# Designing a minibinder against a pentatricopeptide repeat protein

A phenylalanine sat in a loop at one end of the binding site, beside a methionine and a proline. The rest of the site, on a pentatricopeptide repeat-containing protein from Pentapetalae, was mostly helical, with nonpolar side chains interspersed among charged ones. The binder was an 88-residue minibinder that presented two helices to this surface. All structures and binding effects described here were computed, not measured.

Target sequence: MVDLFARAGCLEEAVNLIEEMPFQADSSLWSSILRGCTVHGDKNLGKKVAKRIIELDPVNSGAYVQLSNIFTNSREWERSLSVRKAMRDKQVKKNPGCSWG

Starting binder sequence: SSSSEEEKAVLLDILLLIREKMREYAIQYIRYVFNYLANYGGEDDEDDEDDEDDEETAEEILEKFRRFLERFISKMMKLEKLIEKVEQ

Structure prediction before any mutation:
Amino acid sequence: MVDLFARAGCLEEAVNLIEEMPFQADSSLWSSILRGCTVHGDKNLGKKVAKRIIELDPVNSGAYVQLSNIFTNSREWERSLSVRKAMRDKQVKKNPGCSWG
Amino acid sequence: SSSSEEEKAVLLDILLLIREKMREYAIQYIRYVFNYLANYGGEDDEDDEDDEDDEETAEEILEKFRRFLERFISKMMKLEKLIEKVEQ
């Protein structure tokens, strides 16, 4: 139990370290961190990381789904629906020929 | 073989990936500085009239590089401590 809490703190420290660096982390690195947030159950850090992935890669459906799930699990229903709507809007703009039916 | 071991492995993988990204950035900056300095001695037209305000000397470039290395080493040491904490 105590070791789990210490490791969760390490993930937050790692995110802070990334944010202090002069290079811009790509969505692949942030996606790996998001998986770590899910494994460690860190919902607040998970929200932050998912939003960064969406900023870097607005058509990343996985990031939208994960963010929507975090909002739903936190009973933030309106924010969850807004995220799902944003995901659909970005998919339509990226693939206009796939918007039939 | 437990979920605690999987959580540790995921965190360690993340920290190692961060370390690789930091190393890649530092290597690119080292190459930039080295290439600049290698070409610096071959530029004879940089010592004339109206560009002396913008011209960086080799000493200034090396001092900027030294400061970069000091900050990079400090951040690397922080990262290595995080990796050690997770491994133990």
């Amino acid at each position: 139990m105590v070791d789990l809490f210490a490791r969760a703190g390490c993930l937050e420290e790692a995110v802070n370290l990334i944010e202090e660096m002069p290079f811009q982390a790509d969505s692949s690195l942030w996606s790996s961190i998001l998986r770590g947030c899910t494994v460690h159950g860190d919902k607040n850090l998970g929200k932050k990381v998912a939003k960064r992935i969406i900023e870097l890669d607005p058509v990343n459906s996985g990031a939208y789904v994960q963010l929507s799930n975090i909002f739903t699990n936190s009973r933030e229903w309106e924010r969850s629906l807004s995220v799902r709507k944003a995901m659909r809007d970005k998919q339509v703009k990226k693939n206009p020929g796939c918007s039939w039916g | 073989s437990s979920s605690s071991e999987e959580e540790k492995a995921v965190l360690l993988d993340i920290l190692l990936l961060i370390r690789e990204k930091m190393r890649e950035y530092a290597i690119q900056y080292i190459r930039y500085v080295f290439n600049y300095l290698a070409n610096y001695g071959g530029e004879d037209d940089e010592d004339d009239e109206d560009d002396e305000d913008d011209e960086e000397t080799a000493e200034e470039i090396l001092e900027k590089f030294r400061r970069f290395l000091e900050r990079f080493i400090s951040k690397m040491m922080k990262l290595e401590k995080l990796i050690e904490k997770v491994e133990q």

Each variant was made from the best design so far and compared with it. Mutated residues always belong to the binder.

## The periphery and the second helix

Tyr32Arg changed a first-helix residue that had no consistent contact with the target. The predicted effect on binding was favorable, and the mutation was kept. Arg32 made no lasting contact either. Binder Leu11 now reached target His40, but the contacts offered no clear explanation for the gain.

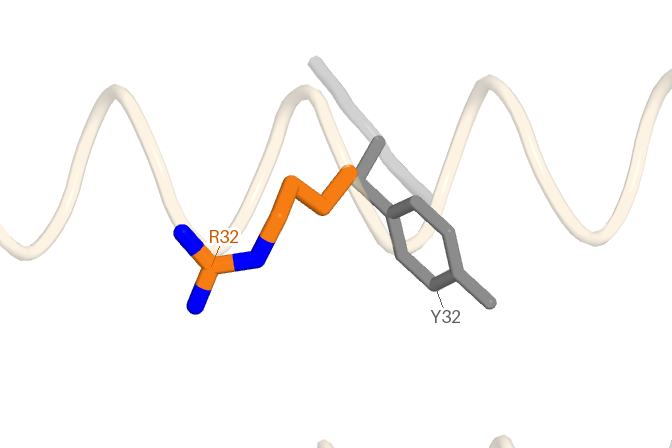
Tyr32Arg, with no target residue near enough to draw; close-ups show the old side chain in gray, the new one in orange and target residues in blue. Throughout, dashed lines are the polar contacts of just the one model drawn; some don't hold up in repeat predictions, and the text doesn't count them.

Lys85Leu replaced a second-helix lysine lying against target Cys10. In the calculations it appeared to compromise binding, and was dropped. The leucine touched target Ala6 instead. Giving up a long, positive side chain near target Glu13 may have been the cost.

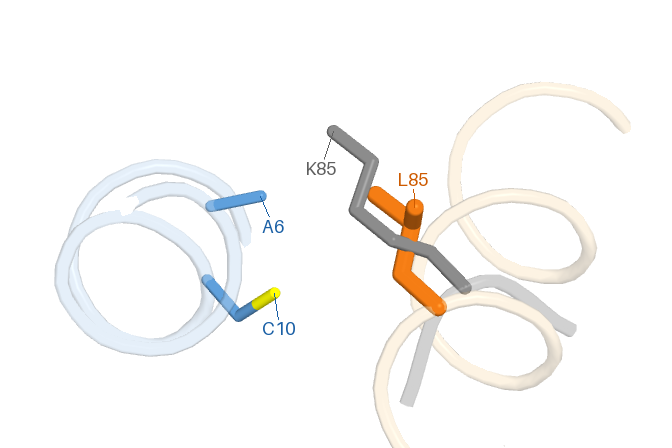
Lys85Leu with target Ala6 and Cys10.

Lys75Leu + Lys78Arg altered two second-helix lysines. Both touched target Leu17, and Lys75 also met target Met21 and formed a salt bridge with target Glu20. Predicted binding improved, and both mutations were carried forward. Leu75 kept the same neighbors, while Arg78 formed salt bridges with target Glu13 and Glu20. Binder Arg71 gained a hydrogen bond to that Glu20's backbone. The pair plausibly divided the work, with leucine covering nonpolar surface and arginine pairing with the acids.

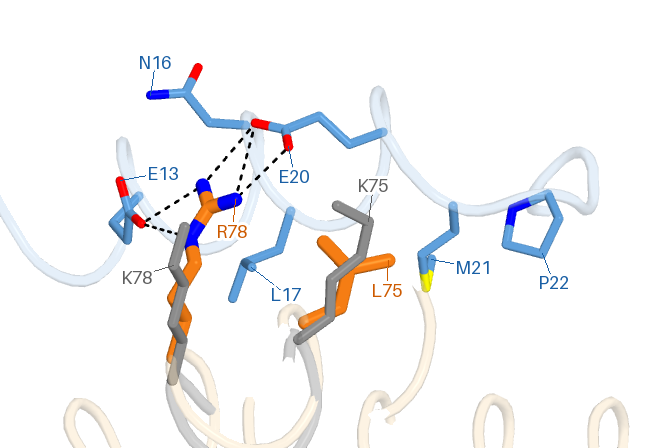
Lys75Leu + Lys78Arg with target Glu13, Leu17, Glu20 and Met21.

Leu82Phe enlarged a residue resting on target Cys10, Glu13 and Ala14. It seemed to leave predicted affinity where it was, so Leu82 stayed. The ring reached target Leu17, but binder Lys85 and Val86 lost touch with target Cys10, perhaps canceling the gain.

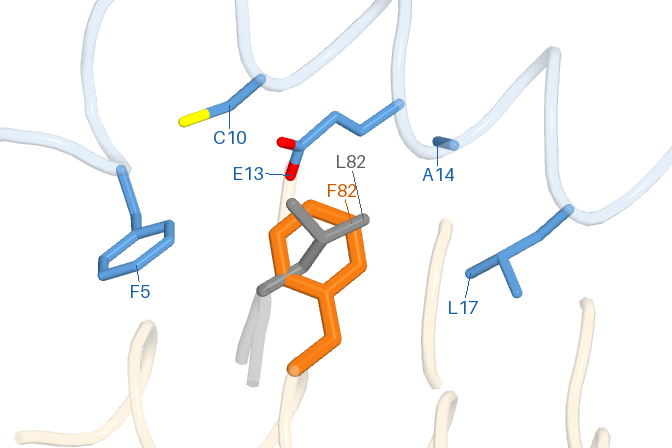
Leu82Phe with target Cys10, Glu13, Ala14 and Leu17.

## The loop and the exposed arginine

Phe68Tyr added a hydroxyl to the second-helix ring that lay against Pro22 in the target's loop. The computed effect on binding was neutral, and it was not adopted. Tyrosine made the same contact, and its hydroxyl apparently added nothing.

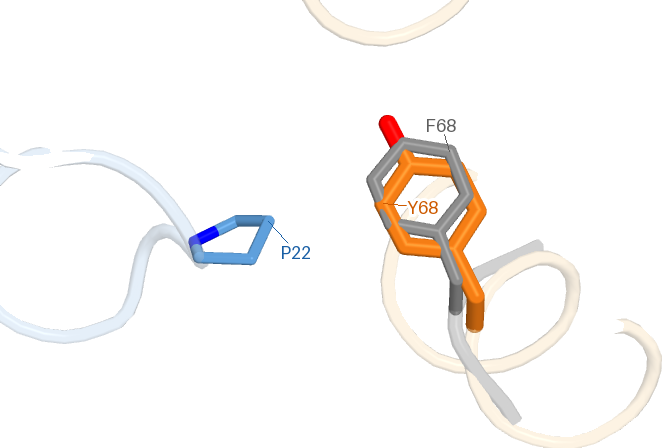
Phe68Tyr with target Pro22.

Lys8Asp reversed the charge of a first-helix residue touching target Arg7. It appeared neutral for predicted binding, and Lys8 remained. Aspartate formed a salt bridge with that arginine, but binder Leu11 lost contact with it. Exposed ion pairs compete with water, which may explain why the better charge match brought little.

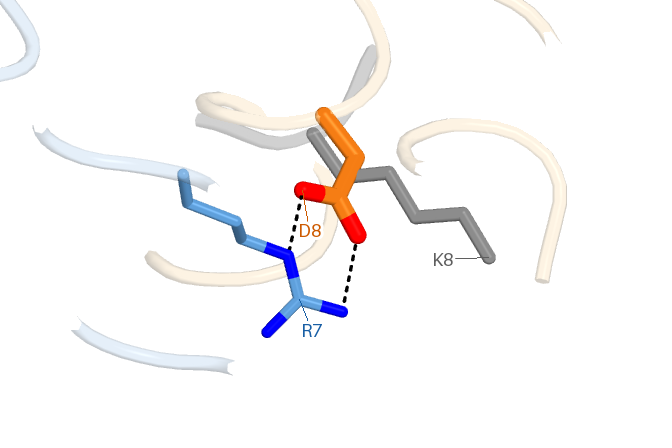
Lys8Asp with target Arg7.

## The central face

Leu11Asn + Leu15Arg + Leu75Met changed three leucines. Leu11 lay against target Arg7 and Leu11, Leu15 grazed target Ala14, and Leu75 covered target Leu17, Glu20 and Met21. Modelled binding worsened sharply, and the variant was discarded. It could not be placed reliably on the target. Making the first helix's nonpolar face polar was a likely cause, though no mutation was isolated.

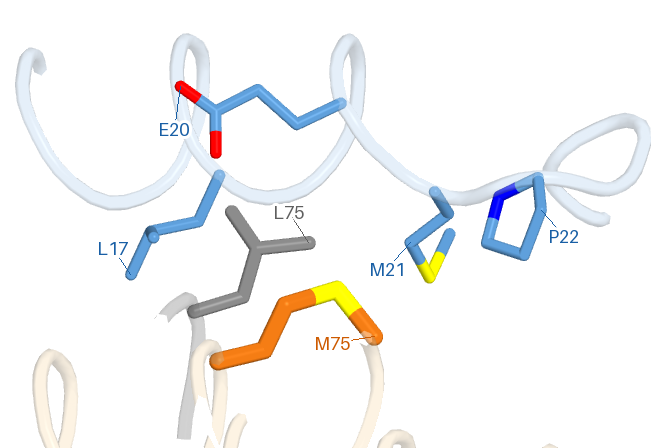
Leu75Met with target Leu17, Glu20, Met21 and Pro22.

In Glu6Ile + Met22Asn + Arg78Phe, the glutamate had only brushed target Val39, the methionine had nestled against target Met21 and Phe23, and the arginine had paired with target Glu13 and Glu20. The set seemed to leave predicted affinity far lower and was rejected. No trustworthy complex emerged. Losing either the nonpolar contact at the loop or the salt bridges could have been responsible.

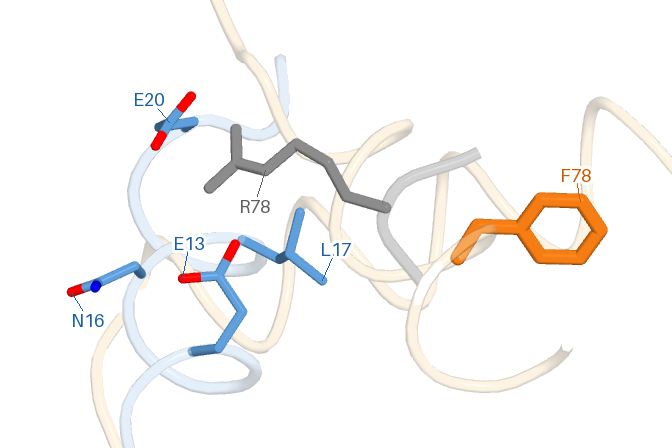
Arg78Phe, laid onto the earlier design's pose, with target Glu13, Leu17 and Glu20.

Ser1Thr + Met22Pro + Phe68Tyr combined a terminal residue that had no regular target partner with two that touched the target's loop, Met22 at Met21 and Phe23, and Phe68 at Pro22. The predicted effect on binding was strongly unfavorable, and none was kept. The binder's placement became uncertain. Phe68Tyr alone had been neutral, so suspicion fell on proline, which breaks a helix's backbone hydrogen bonding.

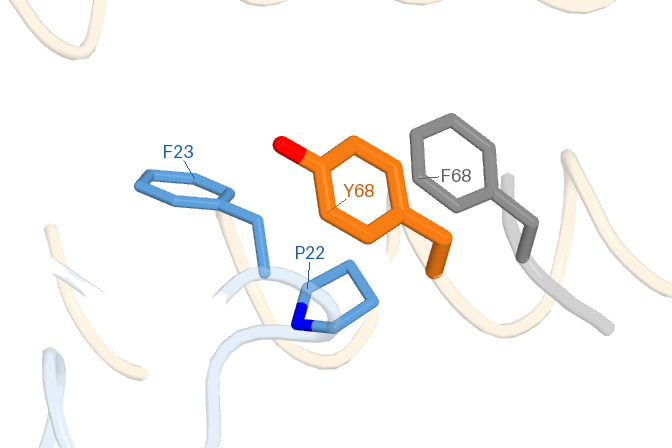
Phe68Tyr, laid onto the earlier design's pose, with target Pro22 and Phe23.

Ile14Val + Met22Trp + Arg71Tyr altered the contacts with target Ser32 and Ile33, with target Met21 and Phe23, and with the backbone of target Glu20, respectively. In the calculations this appeared to compromise binding severely, and it was set aside. No convincing binding mode was found. Valine may have left a gap, tryptophan may have crowded the loop, or the arginine's hydrogen bond may have been missed.

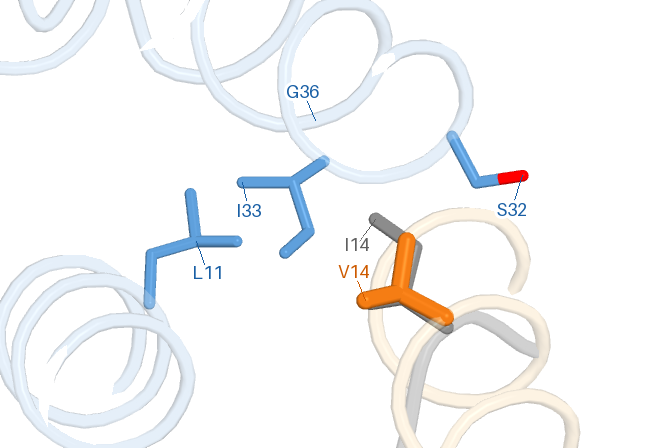
Ile14Val with target Leu11, Ser32, Ile33 and Gly36.

Leu17Phe + Leu75Val + Lys85Arg spanned both helices. Binder Leu17 touched target Leu29, Leu75 lay over target Leu17, Glu20 and Met21, and Lys85 met target Cys10. Predicted binding improved, and this became the best design so far. Phe17 extended to target Ser32, Val75 kept the leucine's partners, and Arg85 took over the salt bridge to target Glu13 from Arg78. Binder Ile18, Met22 and Tyr25 also gained contacts, suggesting a closer overall fit.

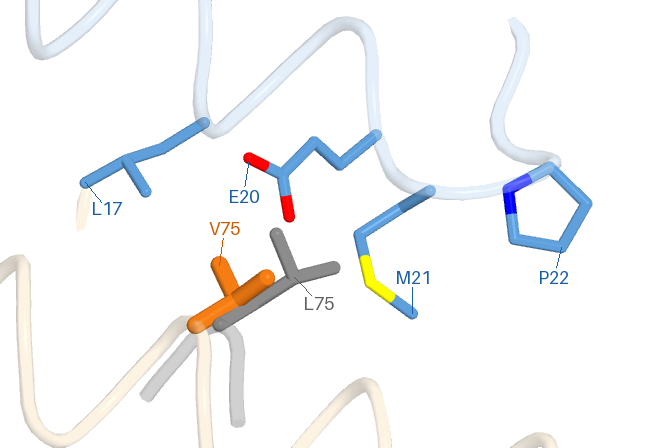
Leu75Val with target Leu17, Glu20, Met21 and Pro22.

## The rim and the patch around target Met21

Glu7Pro + Ala26Trp + Gln88Lys changed residues at the rim. Glu7 touched target Val39 and His40, with a backbone hydrogen bond to the latter, while Ala26 and Gln88 only skimmed target Phe23 and Asp3, respectively. The set seemed to leave predicted affinity lower and was dropped. Trp26 settled against target Phe23, but Pro7 kept the hydrogen bond without lying against target His40. Binder Phe68 and Val75 lost target Met21 and Glu20, respectively, so the new ring may have come at its neighbors' expense.

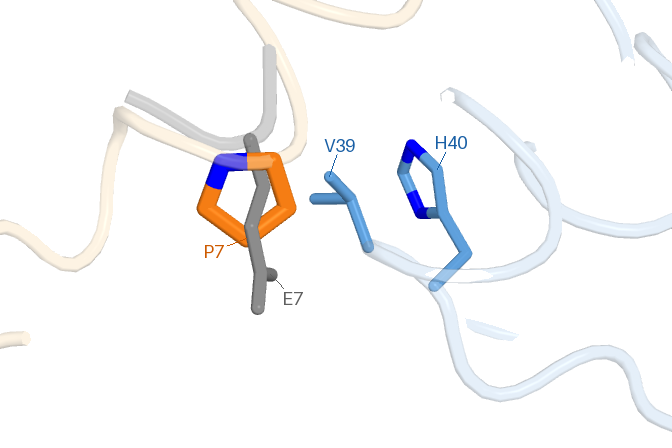
Glu7Pro with target Val39 and His40.

Val75Leu restored leucine at the position facing target Leu17, Glu20 and Met21. The computed effect on binding was unfavorable, so valine stayed. Despite being larger, leucine lost target Leu17. Binder Met22 also lost target Ile18, and binder Tyr25 lost its hydrogen bond to the backbone of target Asp26. In this background, the compact valine probably let both helices sit closer.

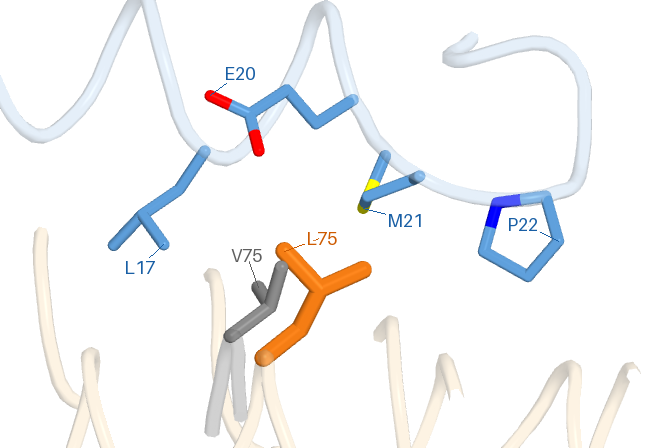
Val75Leu with target Leu17, Glu20, Met21 and Pro22.

Glu7Gln removed the charge beside target Val39 and His40. It appeared neutral for predicted binding and was not retained. Glutamine preserved the contacts and added a hydrogen bond to the backbone of target Val39, suggesting that neither this bond nor the charge mattered much.

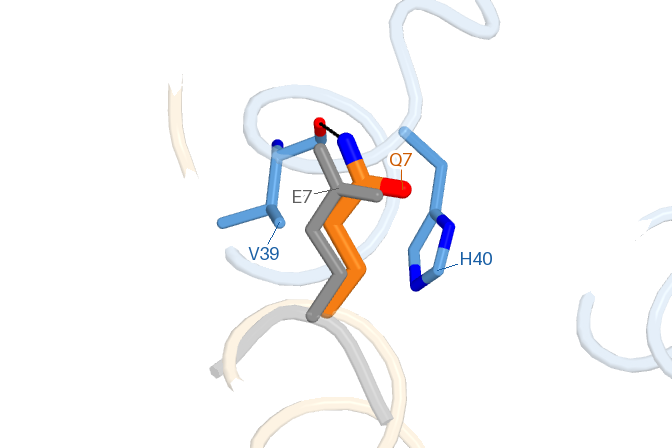
Glu7Gln with target Val39 and His40.

Ser4Tyr + Phe68Val + Val75Trp changed a serine grazing target Arg7, a ring spanning target Met21, Pro22 and Phe23, and the valine facing target Leu17, Glu20 and Met21. Modelled binding worsened greatly, and the variant was rejected. Tyr4 reached target Asp3 and Arg7, and Trp75 hydrogen-bonded to the backbone of target Leu17, but Val68 retained only target Phe23. Binder Glu7, Ile14 and Met22 all lost contacts. Bulk at position 75 may have pushed the binder outward, although the smaller residue at 68 could also have hurt.

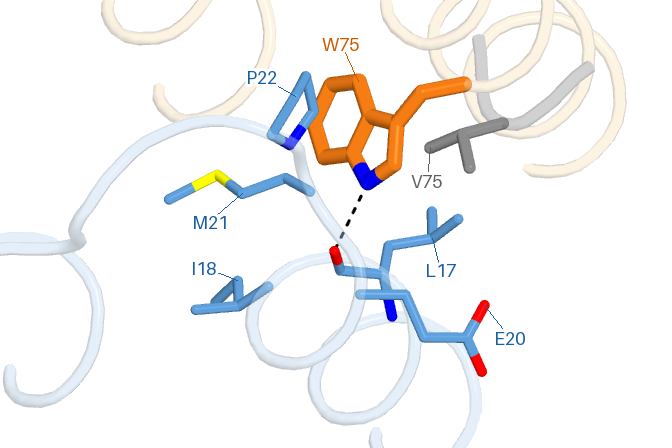
Val75Trp with target Leu17, Ile18, Glu20 and Met21.

## The binder's loop and first helix

Asp48Glu lengthened a side chain in the binder's acidic loop that had no persistent target contact. It seemed to leave predicted affinity unchanged, and Asp48 remained. Glutamate likewise stayed clear of the target.

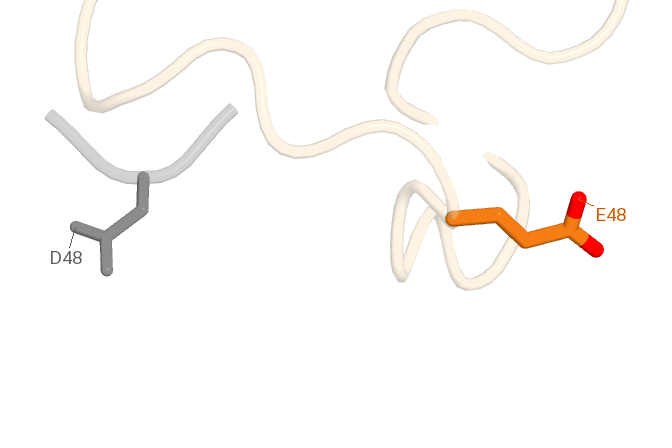
Asp48Glu, with the old binder laid onto the new pose and no target residue near enough to draw.

Leu11Asp + Ile18Asp + Gln88Lys introduced three charges. Binder Leu11 had lain against target Arg7, Cys10 and Leu11, and binder Ile18 against target Ile18, Leu29 and Ile33, while Gln88 had brushed target Asp3. The predicted effect on binding was strongly unfavorable, and the variant was discarded. No dependable complex was obtained, probably because burying carboxylates against nonpolar surface is costly.

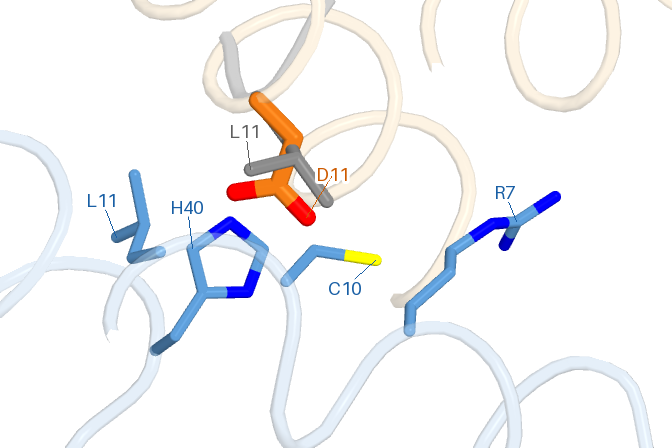
Leu11Asp, laid onto the earlier design's pose, with target Arg7, Cys10, Leu11 and His40.

## The whole interface

The best design overall carried Leu17Phe + Tyr32Arg + Lys75Val + Lys78Arg + Lys85Arg. Its interface was modelled with confidence, and its predicted binding was far better than that of the starting design.

Final binder sequence: SSSSEEEKAVLLDILLFIREKMREYAIQYIRRVFNYLANYGGEDDEDDEDDEDDEETAEEILEKFRRFLERFISVMMRLEKLIERVEQ

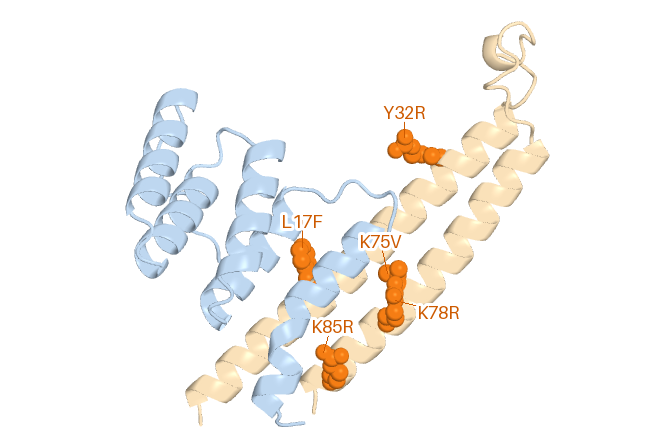
The final complex, with the target in pale blue, the binder in pale orange and side chains that differ from the start as orange spheres.

The predictions favored a nonpolar stripe along the binder's first helix, with Leu11, Ile14, Phe17, Ile18 and Met22 covering target Leu11, Ile18, Met21, Phe23, Leu29 and Ile33. Binder Lys21 and Tyr25 added polar links to target Asp26. On the second helix, they favored an aromatic ring at 68 against the target's loop, a compact valine at 75 against target Leu17 and Met21, and a nonpolar residue at 82. Arginines at 78 and 85 suited target Glu20 and Glu13, though both arrived alongside other mutations.

The predictions disfavored leucine at 85 and, in the final background, at 75. Variants with polar residues at 11 or 18, any tested replacement of Met22, or tryptophan at 75 fared much worse, always in combination with other changes. An extra salt bridge or hydrogen bond at the rim gave no predicted gain, so the priority was a close nonpolar fit bordered by positive charges facing the target's acids.